User: Which surface of the phosphocarrier protein HPr, from Eubacteriales, does this nanobody cover?

Target: MKQFEFALQNEHGLHARPAGLFIQTCNKFQSAVSLYKADQKYNGKSMLGILKMAASKGDVIRVEVEGTDESDAIAEIKVLIHSNFGE

Starting nanobody: QVQLVESGGGLVQAGGSLKVSCAASGRTSSIDAMAWFRQAPGKEREFVSGIWKPGTARYADSVKGRFTISRDNTKNTVSLQMDSLKPEDTAVYYCAASLKIPDSISDPDDYGYWGQGTQVTVSS

This is the structural model for those sequences.
């Protein structure tokens, strides 16, 4: 299991477009992806889960990745987040 | 690729206030997180406060409510306002920066760039 935290930079949060890109990235991998905000757990491969998280700019989100391909998954997820989800 | 220079350390009486600052130069637009660590004589370096790029802050329990970290992206500086200072706050304060998302904002091993430190001394 690997994990990290980041602070969301996107002005309009994790709305459908950045959420969709995140799910697209995560779905390349067999590893489970979990997102945590304010001690609540959300499925990182679920559009409904990510939108329910209601993440806003400045929110700290913890990402957990667990699986046989977790090292490759976390690396690609970090690249997407570093690019502000393409925005 | 990034250089960090701390300033603002000095001698202050217990209960007083002091502000330390860290000026960053070089590839500063790539900095994802900055933090303050401190090291007292005979002790290990410890996390004081960290700040992610959008301005979200985290504090060690021992300084929460007394210290305020802030980041000025136009001047590429991070500052630590220290209020209600105690003799236990006496240490060399180090500025640190990471060009990638740290696994933990409080882990010194996640920071690739460090300043030289500035001495803060709190007298009783």
């Amino acid at each position: 299991m690997k994990q990290f935290e980041f602070a969301l930079q996107n002005e309009h949060g994790l709305h459908a477009r950045p959420a969709g890109l995140f799910i697209q990235t995560c779905n390349k991998f067999q590893s489970a992806v979990s997102l945590y905000k304010a001690d609540q757990k959300y499925n990182g491969k679920s559009m409904l889960g990510i939108l329910k998280m209601a993440a806003s700019k400045g929110d700290v989100i913890r990402v957990e990745v667990e699986g046989t391909d977790e090292s490759d998954a976390i690396a690609e997820i970090k690249v997407l987040i570093h690019s502000n989800f393409g925005e | 690729q990034v250089q960090l220079v701390e300033s603002g350390g000095g001698l202050v009486q217990a209960g007083g206030s002091l502000k330390v600052s860290c000026a960053a130069s070089g590839r500063t637009s790539s900095i994802d997180a900055m933090a303050w660590f401190r090291q007292a004589p005979g002790k290990e370096r410890e996390f004081v406060s960290g700040i992610w790029k959008p301005g979200t802050a985290r504090y060690a329990d021992s300084v929460k409510g007394r210290f305020t970290i802030s980041r000025d992206n136009t001047k590429n500086t991070v500052s630590l306002q220290m209020d209600s200072l105690k003799p236990e706050d006496t240490a060399v304060y180090y500025c640190a920066a990471s060009l990638k998302i740290p696994d933990s904002i409080s882990d010194p091993d996640d920071y690739g760039y460090w300043g030289q430190g500035t001495q803060v001394t709190v007298s009783s």

Expert: It covers a patch of strands (F4, E5, A7, G58, V60), the loop residue Q9 and a neighbouring helix (K78, I81, H82). Numbering runs sequentially along each chain, with no antibody scheme. All structures and effects here are computed predictions, not measurements.

User: Take the starting nanobody as the reference. True or false: P54E would cost it some predicted binding.

Expert: True, predicted binding drops. P54 in CDR2 rests against target A7 and Q9, while the glutamate variant cannot be placed reliably. Proline's rigid ring may hold the loop in a useful shape.

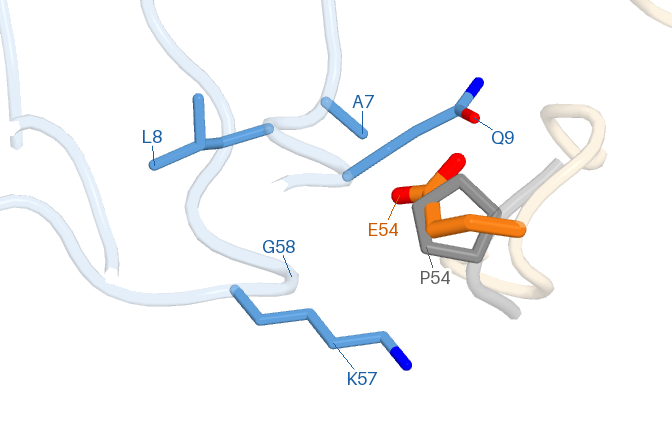
P54E near target A7, Q9, K57 and G58, with the old side chain gray, the new one orange and target residues blue. Each close-up shows one of several predicted models, with close polar atoms joined by dashes; the description keeps to bonds found in a majority of the models.

User: Can you tell me whether A33V improves or worsens predicted binding?

Expert: It improves it, so this variant becomes the reference. Neither residue at this CDR1 position touches the target consistently, and binder D32 even loses its hydrogen bond to target H82. The contacts do not explain the gain.

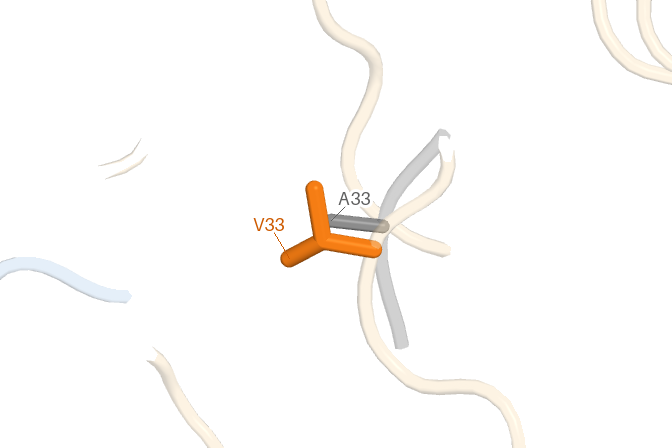
A33V, with no target residue close enough to be drawn.

User: Does R58K help or hurt?

Expert: Neither, by prediction, and R58 stays. Both positive side chains form a salt bridge from CDR2 to target E5, so the charge may matter more than its carrier. Binder W52 gains contact with target F6 and the binder's L99 backbone bonds to target H82, without a clear benefit.

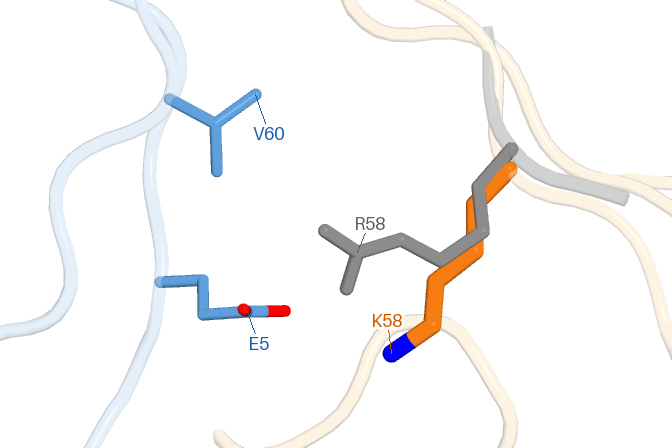
R58K with target E5 and V60.

User: Will the target be bound less tightly after D103F?

Expert: Yes, less tightly in the prediction. D103 in CDR3 forms a salt bridge with target K78. Phenylalanine lies against that lysine but cannot pair with its charge, which seems a poor exchange.

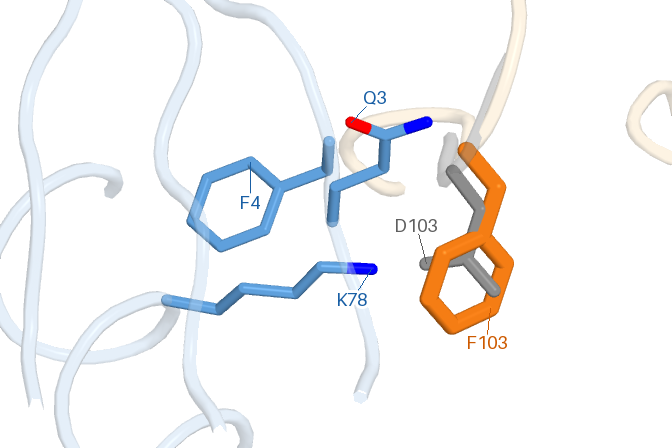
D103F with target Q3, F4 and K78.

User: Does I101Q disrupt the binder's association with the target?

Expert: Yes, predicted association is severely disrupted. I101 in CDR3 nestles against target F4, K78 and I81, and its backbone hydrogen-bonds to K78. With glutamine, no dependable arrangement emerges. A polar amide probably suits this largely hydrophobic patch badly.

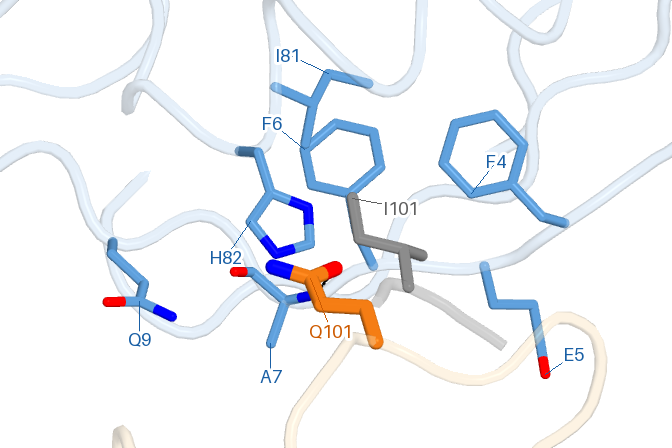
I101Q with target F4, F6, I81 and H82.

User: Is binding preserved, improved, or reduced following D103Y?

Expert: It is predicted to be reduced. Like phenylalanine, tyrosine leans on target K78 in place of the salt bridge. Its hydroxyl apparently cannot stand in for a negative charge.

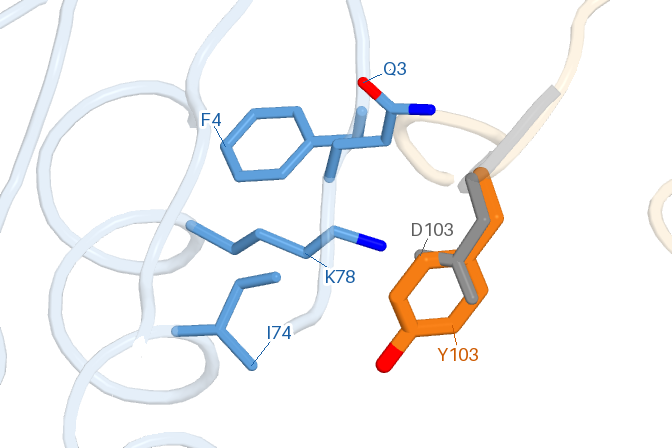
D103Y with target Q3, F4, I74 and K78.

User: True or false: K53R would cost the binder some binding.

Expert: False; it gains predicted binding, and the reference now carries A33V+K53R. Both side chains reach from CDR2 to target Q9. The new contacts are in CDR1, where the binder's S30 backbone hydrogen-bonds to target H82, and binder D32 both touches and bonds to that histidine. Arginine may help indirectly, by settling the nanobody against the helix.

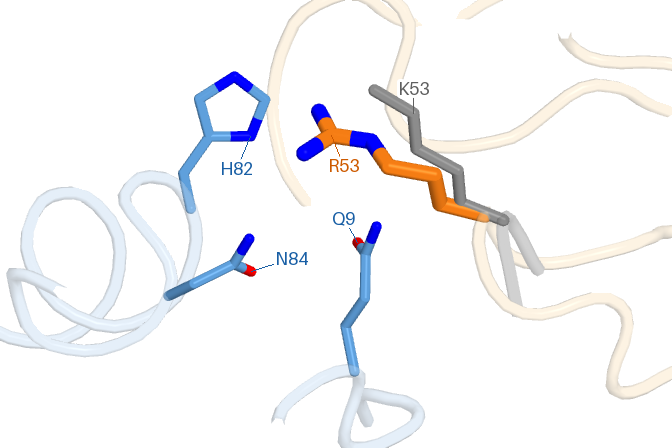
K53R with target Q9, H82 and N84.

User: Can you tell me whether T56E improves or worsens binding?

Expert: It worsens predicted binding sharply. T56 in CDR2 hydrogen-bonds to the backbone of target G58, while the glutamate variant has no trustworthy placement. A short side chain with a hydroxyl probably fits this close approach better than a long, charged one.

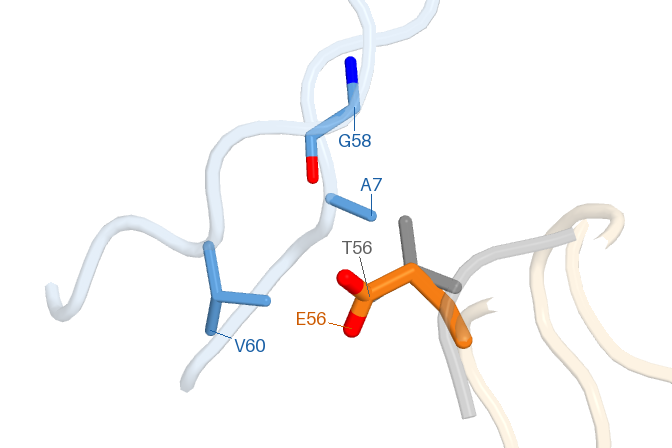
T56E with target A7, G58 and V60.

User: Does W52F help or hurt?

Expert: It hurts predicted binding badly. W52 in CDR2 spans target F6, A7 and V60, but phenylalanine reaches only F6 and A7. Binder T56 picks up V60, while binder S30 and D32 lose their hydrogen bonds to target H82. A single ring seems too small to cover these strands.

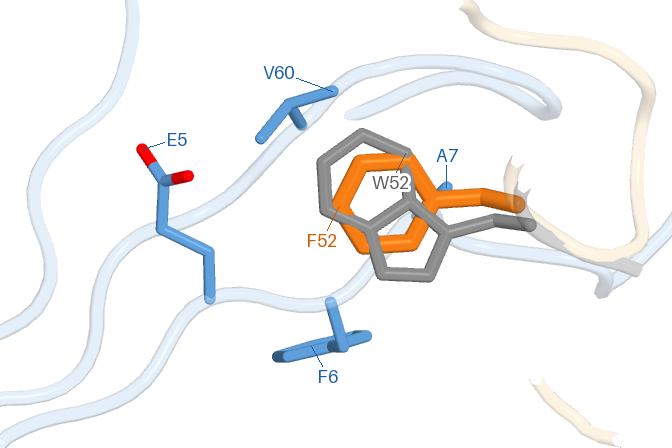
W52F with target E5, F6, A7 and V60.

User: Will the target be bound less tightly after D32G?

Expert: Yes, far less tightly as modelled. D32 touches and hydrogen-bonds to target H82, and with glycine the complex has no reliable geometry. The A33V variant does well without that bond, so added flexibility in CDR1 may share the blame.

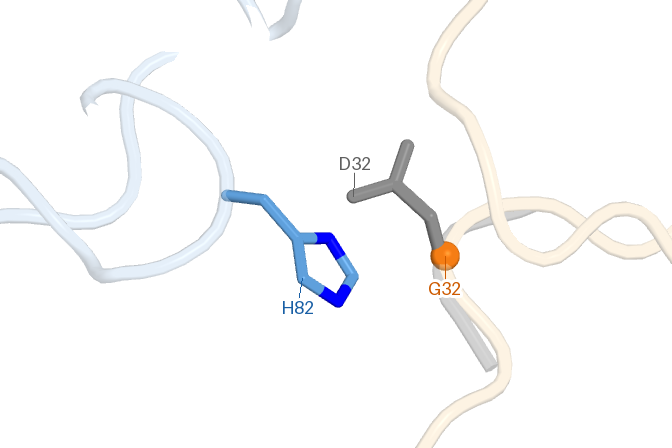
D32G laid onto the reference's pose, with target H82.

User: Does W52Y disrupt association with the target?

Expert: Yes, it strongly disrupts predicted association. Of tryptophan's three target partners, tyrosine keeps only A7. Binder T56 again takes up target V60, but binder I101 loses target F6, and CDR1 loses part of its hold on H82. Both smaller aromatics suggest that the broad indole ring matters.

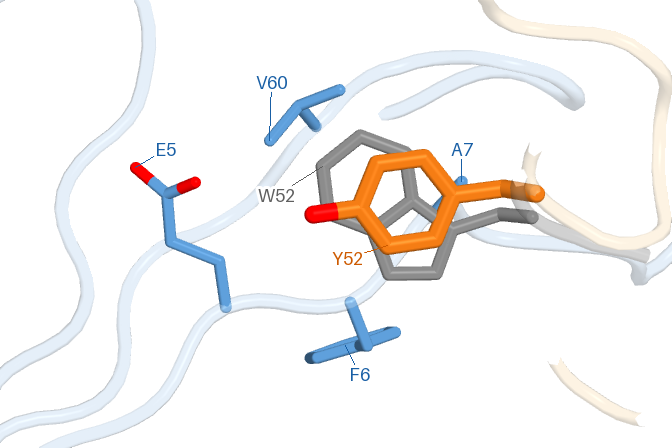
W52Y with target E5, F6, A7 and V60.

User: Is binding preserved, improved, or reduced following D103I?

Expert: Predicted binding is greatly reduced. The salt bridge to target K78 disappears, and isoleucine only grazes target Q3, F4 and E5. Binder S30 and D32 also let go of target H82, so the disturbance seems to spread beyond CDR3.

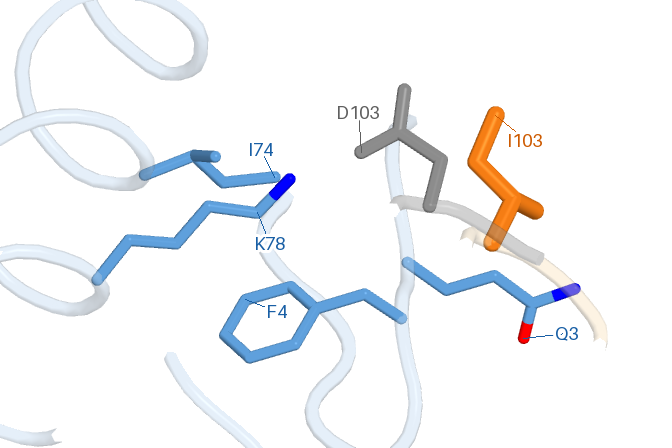
D103I with target Q3, F4, I74 and K78.

User: True or false: I101L would cost the binder some binding.

Expert: True, some predicted binding is lost. In this reference, I101 contacts target F4, F6, K78, I81 and H82. Leucine keeps the backbone bond to K78, but its side chain meets only F4, F6 and I81, and CDR1 loosens on H82. The two residues are equal in size, so branching pattern is the likely cause.

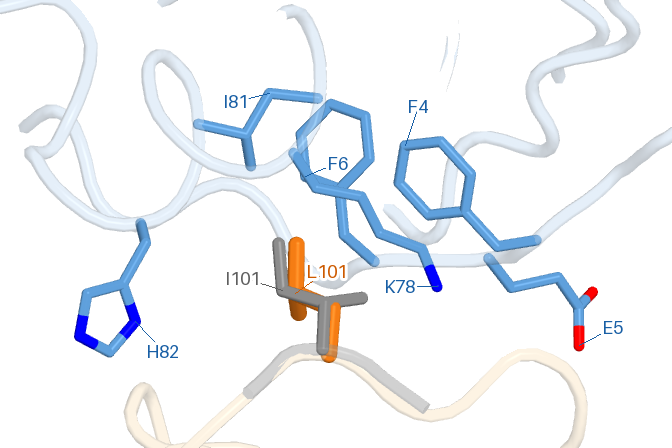
I101L with target F4, F6, K78, I81 and H82.

User: Can you tell me whether I101E improves or worsens binding?

Expert: It is expected to worsen it greatly, and no credible binding arrangement appears. Glutamate would put a charge where isoleucine meets target F4, F6 and I81. The cost of burying it probably outweighs any attraction to target K78.

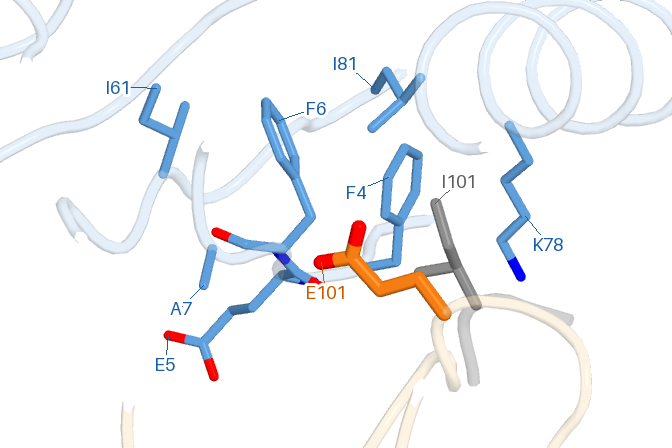
I101E laid onto the reference's pose, with target F4, F6, K78 and I81.

User: Does R53H help or hurt?

Expert: It hurts a great deal in the prediction. Arginine lies along target Q9, whereas the histidine variant cannot be positioned with any certainty. Histidine is shorter and mostly uncharged, so it may lack the reach or charge that lysine and arginine share.

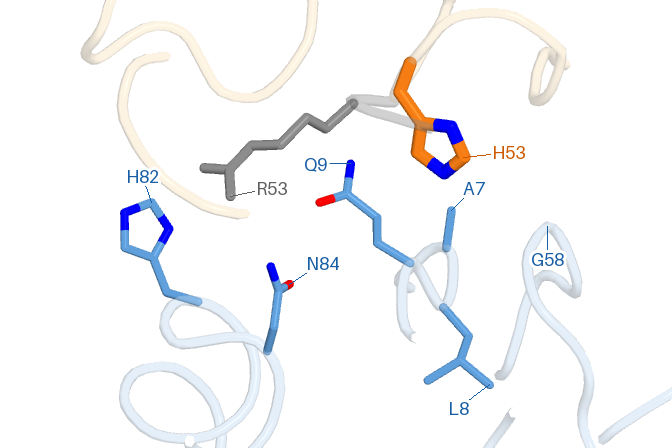
R53H with target A7, Q9, H82 and N84.

User: Will the target be bound less tightly after D103E?

Expert: Yes, predicted binding weakens. Glutamate keeps the charge but misses the salt bridge to target K78, only brushing Q3, F4 and E5. Binder S30 and D32 lose target H82 too. One extra methylene appears to misplace the carboxylate.

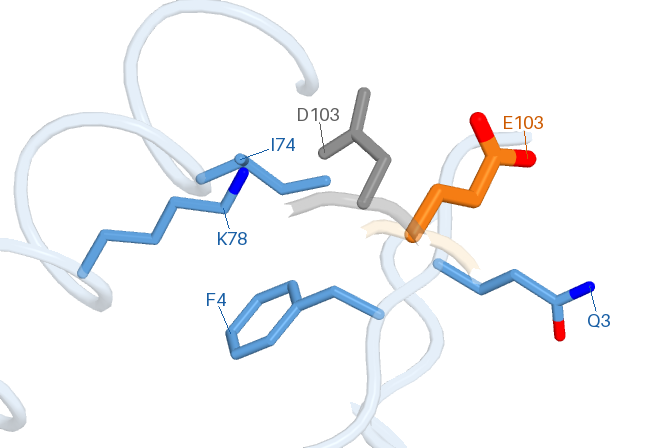
D103E with target Q3, F4, I74 and K78.

User: Does I101V disrupt association with the target?

Expert: No, predicted association is promoted, and the reference becomes A33V+K53R+I101V. Valine gives up target F6 but keeps F4, K78, I81, H82 and the backbone bond to K78. Binder R53 also gains a hydrogen bond to the backbone of target I81. Valine branches at the beta carbon like isoleucine, and its smaller size may let the nanobody sit more snugly.

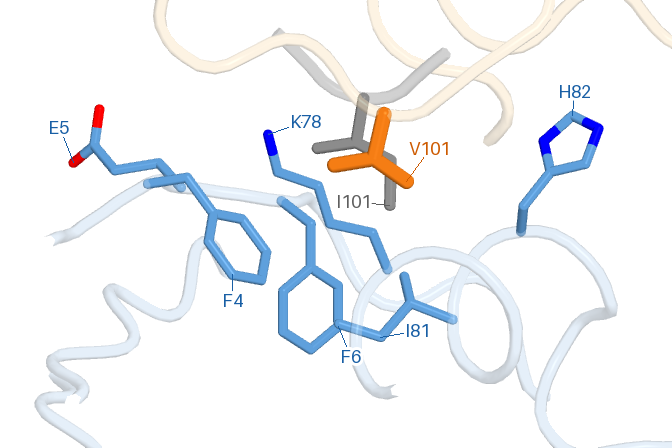
I101V with target F4, F6, K78, I81 and H82.

User: With V101 in place, is binding preserved, improved, or reduced following D103E?

Expert: Predicted binding is reduced, this time steeply. Aspartate still pairs with target K78 in the reference, but the glutamate variant has no convincing placement. Seen in two backgrounds, the loss suggests that length matters here as well as charge.

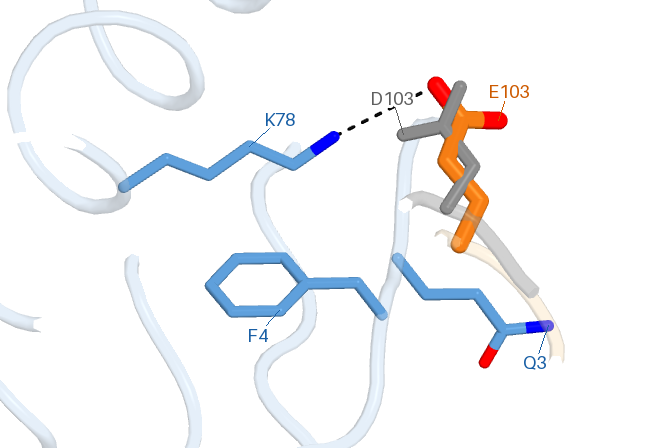
D103E in the V101 background, with target Q3, F4 and K78.

User: True or false: R53Q would cost the binder some binding.

Expert: True, much of the predicted binding is lost. In this reference, R53 touches target Q9 and hydrogen-bonds to it and to the backbones of target I81 and H82. Glutamine keeps only the touch on Q9. Binder W52 also loses target E5 and F6, and binder P54 loses A7. A shorter, neutral side chain seems unable to bridge loop and helix.

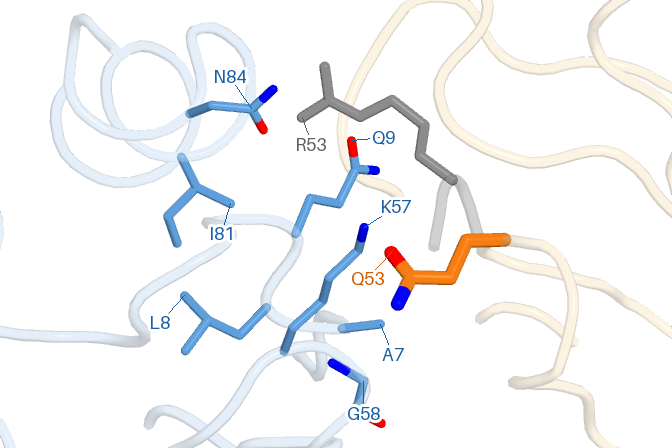
R53Q with target A7, Q9, I81 and N84.

User: Which design comes out best overall?

Expert: The one with A33V+K53R+I101V. It is predicted to bind far better than the starting nanobody, with a confidently modelled interface.

Final nanobody: QVQLVESGGGLVQAGGSLKVSCAASGRTSSIDVMAWFRQAPGKEREFVSGIWRPGTARYADSVKGRFTISRDNTKNTVSLQMDSLKPEDTAVYYCAASLKVPDSISDPDDYGYWGQGTQVTVSS

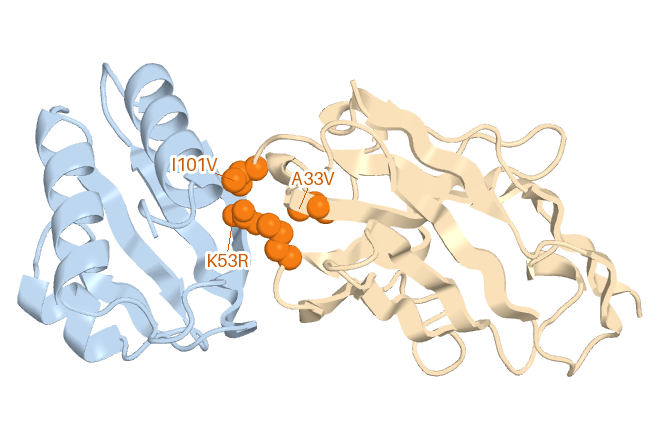
The whole final complex, with the target pale blue, the binder pale orange and the side chains changed by A33V+K53R+I101V as orange spheres.

User: What does this target want from a binder?

Expert: Along the strands, the predictions favor a broad tryptophan at binder position 52, covering target E5, F6, A7 and V60. Beside it they favor proline at 54, threonine at 56 for the target's G58 backbone, and arginine or lysine at 58 for target E5. Arginine at 53 links target Q9 to the helix.

At the helix, they favor a small, beta-branched hydrophobic residue at binder position 101, against target F4, K78, I81 and H82. They also favor aspartate at 103 for target K78, and aspartate at 32, which joins the binder's S30 and L99 backbones in holding target H82. Valine is preferred to alanine at 33, for reasons the contacts leave open.

In the binder, they argue against smaller rings at 52, histidine or glutamine at 53, glutamate at 54 or 56, glycine at 32, and leucine or polar side chains at 101. At 103, every replacement tried weakens predicted binding, even glutamate with its matching charge.